Fitting a Nanobody to a Nucleoid-Associated Protein

How do you grip a surface whose oily side chains are spread over both helices and loops? Nonpolar groups need covering, while any polar group taken away from water needs a new partner. That is the problem posed by our target, the nucleoid-associated protein BWX81_00619 from Spirochaetota.

The target sequence, possibly one domain of the protein: MDLSNIFDMLKNPQALKMQAEEMQRKINAIRATGQAGGGMVKITLSGNMELLECLISPELSDIKDIPLLQDLIRAAHHDAAEKIKEAIQKEFAGSLGEFSTGIPFGNFPGNFKGTEV

The starting nanobody: EVQLVESGGGLVQPGGSLRLSCAASGRTSSIIAAAWFRQAPGQEREFVAGIVASNGRTLYADSVRGRFTNSRDNSKNTLYLQMNSLRAEDTAVYYCAALAAYFDLGTGKFGFPVYWGQGTLVTVSS

The structures here are modeled, so every effect on binding is a prediction, not a measurement. Numbering runs sequentially along each chain, without an antibody scheme. At each step, a script makes replacements in the template, the best nanobody so far.

In the binder, R27 of CDR1 rests on target F108, S54 of CDR2 hydrogen-bonds to the backbone of target E98, and the backbone of G108 in CDR3 bonds to target Q24. Does R27K/S54I/G108S weaken or strengthen binding? It is predicted to weaken it. I54 lies against target E98 and F99, and S108 adds a bond to target N48, but K27 finds no steady partner and the binder shifts. The new contacts may not repay those surrendered.

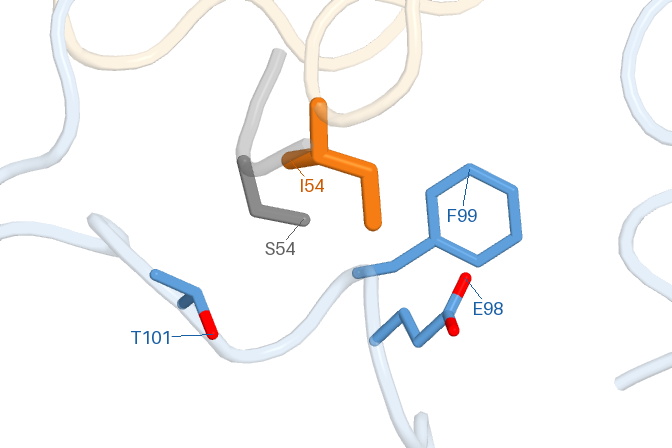
S54I is shown beside target E98, F99 and T101, with the old side chain gray, the new one orange and the target's residues blue. These views use one predicted model apiece and draw its polar contacts as dashes; the text follows the consensus of the predictions, so the two can differ.

Binder A35 in CDR1 touches target F7. In CDR3, T107 grazes target N48, while F103 nestles among target I27, M49, I88 and F105 and pairs its backbone with P104 and G106. Were the binder to carry A35L/F103L/T107L, how would it fare? Likely worse than the template. In a shifted pose, L35 adds target L10 and L107 remains marginal, but L103 keeps only target I88. Leucine may be too small for that pocket, although the blame could be shared.

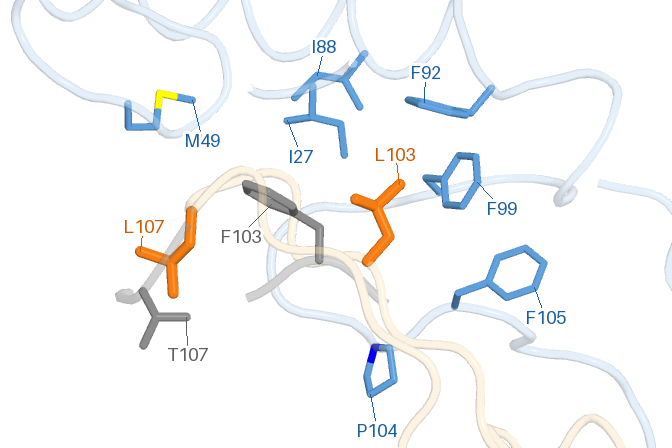
F103L and T107L are shown with target residues including I27, M49, I88 and F105.

Binder I32 in CDR1 leans on target F99, G50 in CDR2 skims target F7, and G111 in CDR3 has no steady contact. What is the expected affinity change for I32M/G50W/G111M? A large decrease. No reliable binding arrangement emerges, so contacts cannot explain it. Perhaps bulky residues in place of glycines disturb the nanobody's own shape.

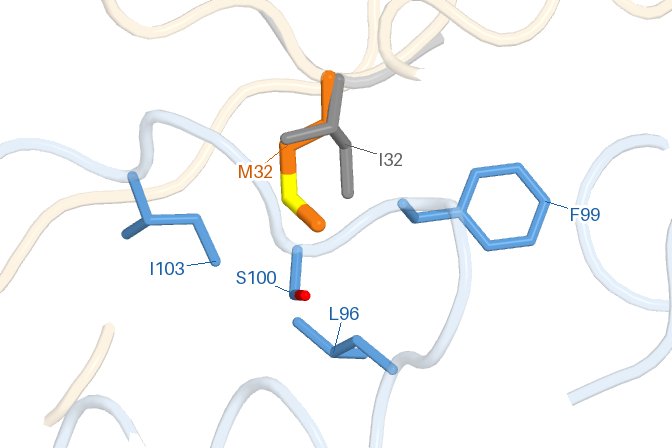
I32M is shown near target L96, F99 and I103, with the variant laid onto the earlier design's pose.

The binder's F112, in CDR3, lies against L16 and Q19 on a target helix. Judge F112L: does binding drop? No, it is predicted to hold about steady, and we keep the template. Leucine touches target Q19 and A20; elsewhere, contacts with target P104 go and a hydrogen bond to target T101 appears. An aromatic ring seems dispensable here.

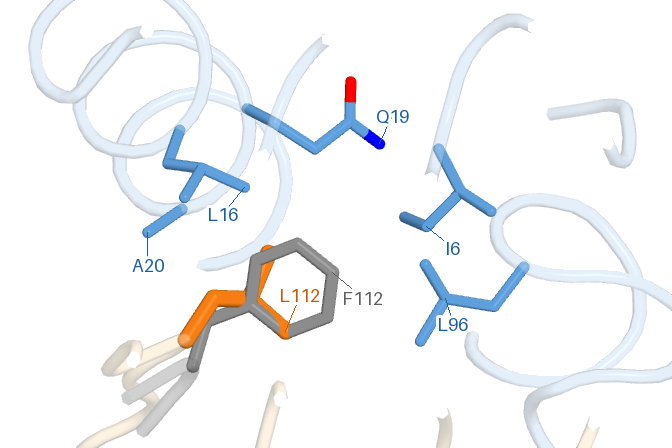
F112L is shown with target L16, Q19, A20 and L96.

Binder R57 in CDR2 forms a salt bridge with target E98. In CDR3, L105 touches target K85, F105 and G106, pairing backbones with the last, and V114 meets target L10 and L16. Does R57I/L105N/V114I weaken or strengthen binding? The prediction is weaker binding. The binder moves, I57 only brushes target F7, N105 merely rests on target G106, and I114 keeps just target L16. Losing the salt bridge and backbone pairing plausibly contributes.

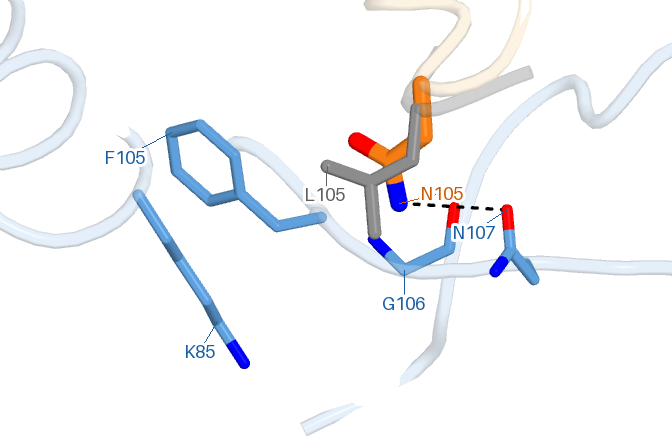
L105N is shown with target K85, F105, G106 and N107.

Take that same L105, beside target K85, F105 and G106. Were the binder to carry L105T alone, how would it fare? Likely better, and this becomes the template. Threonine gives up target K85 but preserves the loop packing and backbone pairing, and it adds a hydrogen bond to the backbone of target G106. Its branched side chain, offering both a methyl and a hydroxyl, appears well matched to a loop presenting a ring beside polar backbone.

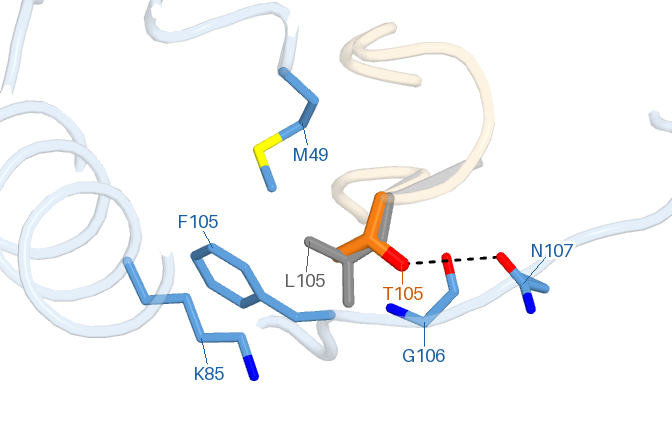
L105T is shown with target M49, K85, F105 and G106.

Binder K109 in CDR3 scarcely reaches target Q24. What affinity change should we expect from K109Q? None to speak of, so the template stays. Glutamine makes the same glancing contact, suggesting that the positive charge does little here.

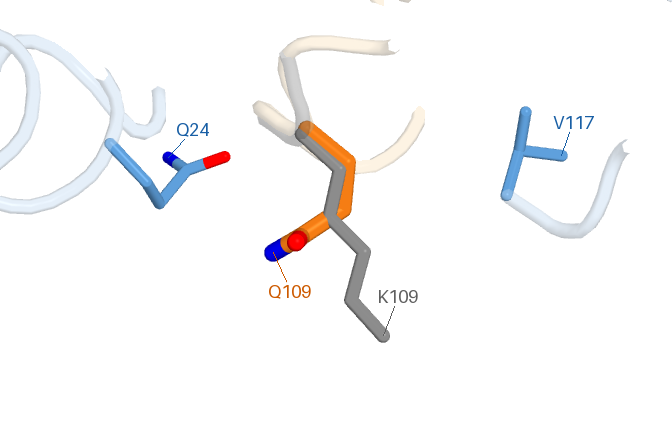
K109Q is shown near target Q24 and V117.

Return to binder G111, which has no lasting partner on the target. Judge G111K: does binding climb, hold or drop? It drops sharply in the prediction. Lysine finds no partner either, yet the binder shifts, losing contacts with target E98, F99 and F108. Glycine may allow a bend or close fit that CDR3 needs, which would also fit the earlier result involving methionine.

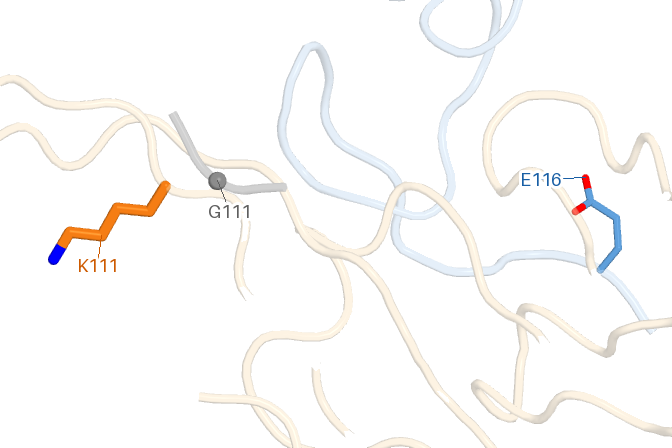
G111K is shown with target E116.

Now binder T105 bonds to target G106, the binder's own G106 grazes that same residue, and binder F112 covers target L16, Q19, A20 and L96. Does T105A/G106S/F112L weaken or strengthen binding? It weakens modeled binding. A105 touches the target loop without hydrogen bonds, S106 skims target N107, and L112 keeps only target Q19 and A20. Since F112L was tolerated on the earlier template, the lost bonds are a reasonable suspect.

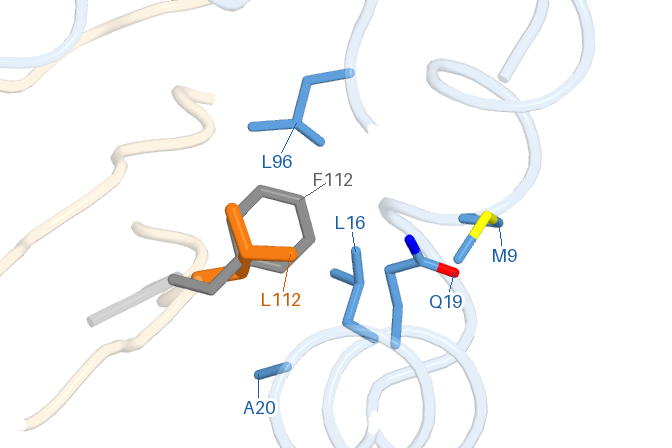
F112L is shown with target M9, L16, Q19, A20 and L96.

Binder A53 in CDR2 has no steady contact, while binder G106 and K109 just brush target G106 and Q24, respectively. How would a binder carrying A53W/G106Y/K109Q fare? Likely better than the template, and all three replacements are carried forward. Y106 now lies against target G106 and N107, W53 remains unengaged, and Q109 stays marginal. Binder S54 loses its bond to target E98. A flat ring covering the loop is an attractive explanation, but tyrosine is not tested alone, and tryptophan could act indirectly.

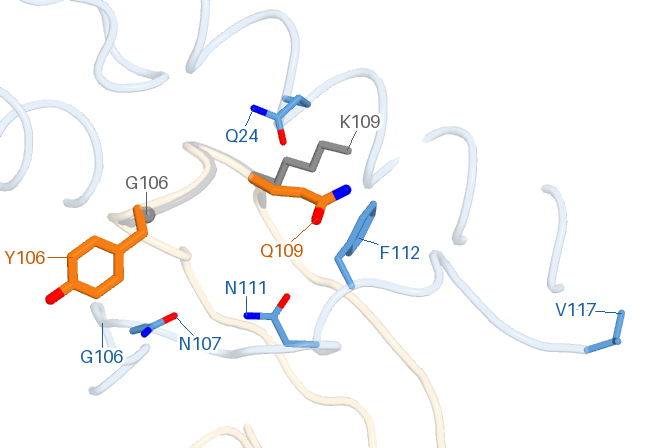
G106Y and K109Q are shown with target residues including Q24, G106 and N107.

Binder S54 now touches target T101. Y102 in CDR3 sits against target P104, F108 and F112, bonding to the backbone of the last, and binder F103 fills its oily pocket. What is the expected affinity change for S54N/Y102W/F103R? A steep decrease. N54 retains its contact and W102 meets target N107 and F108. R103 bonds to target G47 but abandons target I27, M49 and I88 and the backbone pairing. A charge probably suits this pocket poorly, though the other replacements may matter too.

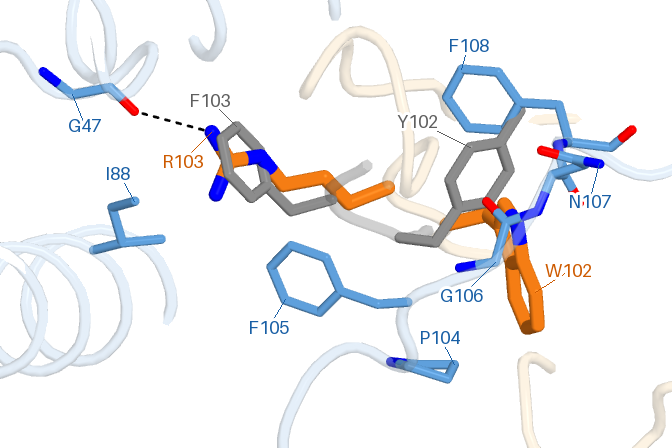
F103R and Y102W are shown with target G47, I88, F105 and F108.

Binder A34 in CDR1 hardly meets target F7, S54 rests on target T101, and Y102 lies among the loop's rings. Judge A34Y/S54L/Y102F: which way does binding go? Far down, by prediction. Y34 gains no real contact, L54 only grazes target E98, and F102 trades its partners for target G106. Binder D104 also lets go of target F108. The grip on the loop seems disturbed, but this step cannot tell us which replacement is responsible.

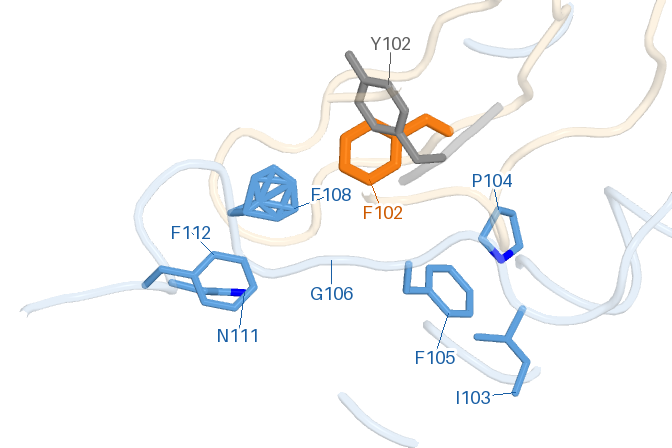
Y102F is shown with target P104, G106, F108 and F112.

Again A34 skims target F7, while binder N55 in CDR2 hydrogen-bonds to target E98 and L99 in CDR3 touches target I6 and L10. Does A34F/N55E/L99W weaken or strengthen binding? It greatly weakens predicted binding. W99 reaches further, adding target M9 and L16, but F34 remains marginal and E55 loses the bond. Glutamate may repel target E98, and a ring at position 34 may crowd the nanobody's interior, here as in the previous step.

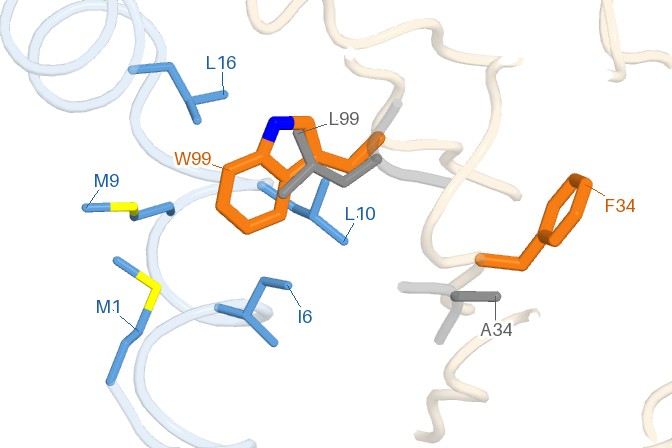
L99W and A34F are shown with target I6, M9, L10 and L16.

Consider binder Y102 by itself, with its packing on target P104, F108 and F112 and its hydrogen bond. Were the binder to carry only Y102F, how would it fare? Likely on par with the template, which we retain. The bond goes, but the ring keeps its partners and adds target N111. The hydroxyl thus looks optional, and the earlier loss with Y102F probably involved A34Y, S54L or the combination.

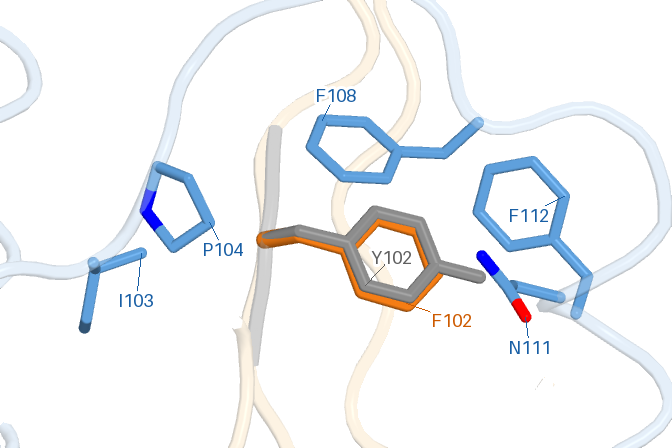
Y102F is shown with target P104, F108, N111 and F112.

Binder L59 in CDR2 spans target L3, S4 and F7. In CDR3, A97 brushes target L10, and D104 lies against target F108 and bonds to its backbone. What affinity change is expected for L59I/A97R/D104Y? A decrease. R97 gains packing and a hydrogen bond at target L10, but I59 keeps only target F7 and Y104 merely grazes target G106. The losses apparently outweigh the gain, though we cannot apportion them.

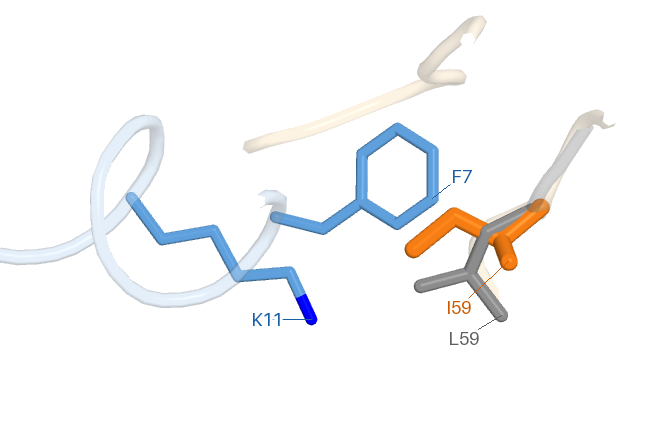
L59I is shown near target F7 and K11, with the old binder laid onto the new pose.

The best design overall carries A53W/L105T/G106Y/K109Q. It is predicted to bind far better than the starting nanobody, with a confidently modeled interface.

Its sequence: EVQLVESGGGLVQPGGSLRLSCAASGRTSSIIAAAWFRQAPGQEREFVAGIVWSNGRTLYADSVRGRFTNSRDNSKNTLYLQMNSLRAEDTAVYYCAALAAYFDTYTGQFGFPVYWGQGTLVTVSS

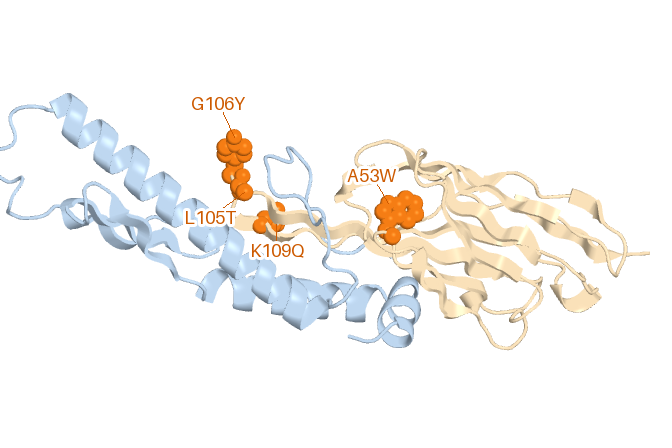
The whole final complex is shown with the target pale blue, the binder pale orange and the side chains that differ from the start as orange spheres.

So what does this target want? The predictions favor broad nonpolar coverage, led by CDR3. Binder F103 occupies the pocket of target I27, M49, I88 and F105, while binder F110, never varied, covers target A20, M23, I27 and F92. Binder F37, F47, L59, L99, V114 and W116 line the target's first helix, and N55 and R57 supply polar partners for target E98. Along the target loop, the favored binder has a tyrosine or phenylalanine ring at 102, aspartate at 104, a hydrogen-bonding threonine at 105 and, less certainly, tyrosine at 106. Position 109 tolerates losing its charge, and 112 accepts leucine.

The predictions also favor keeping binder G111, although it makes no steady contact. With less certainty, because the replacements came in groups, they argue against leucine or arginine at 103, rings at 34, and a negative charge beside target E98.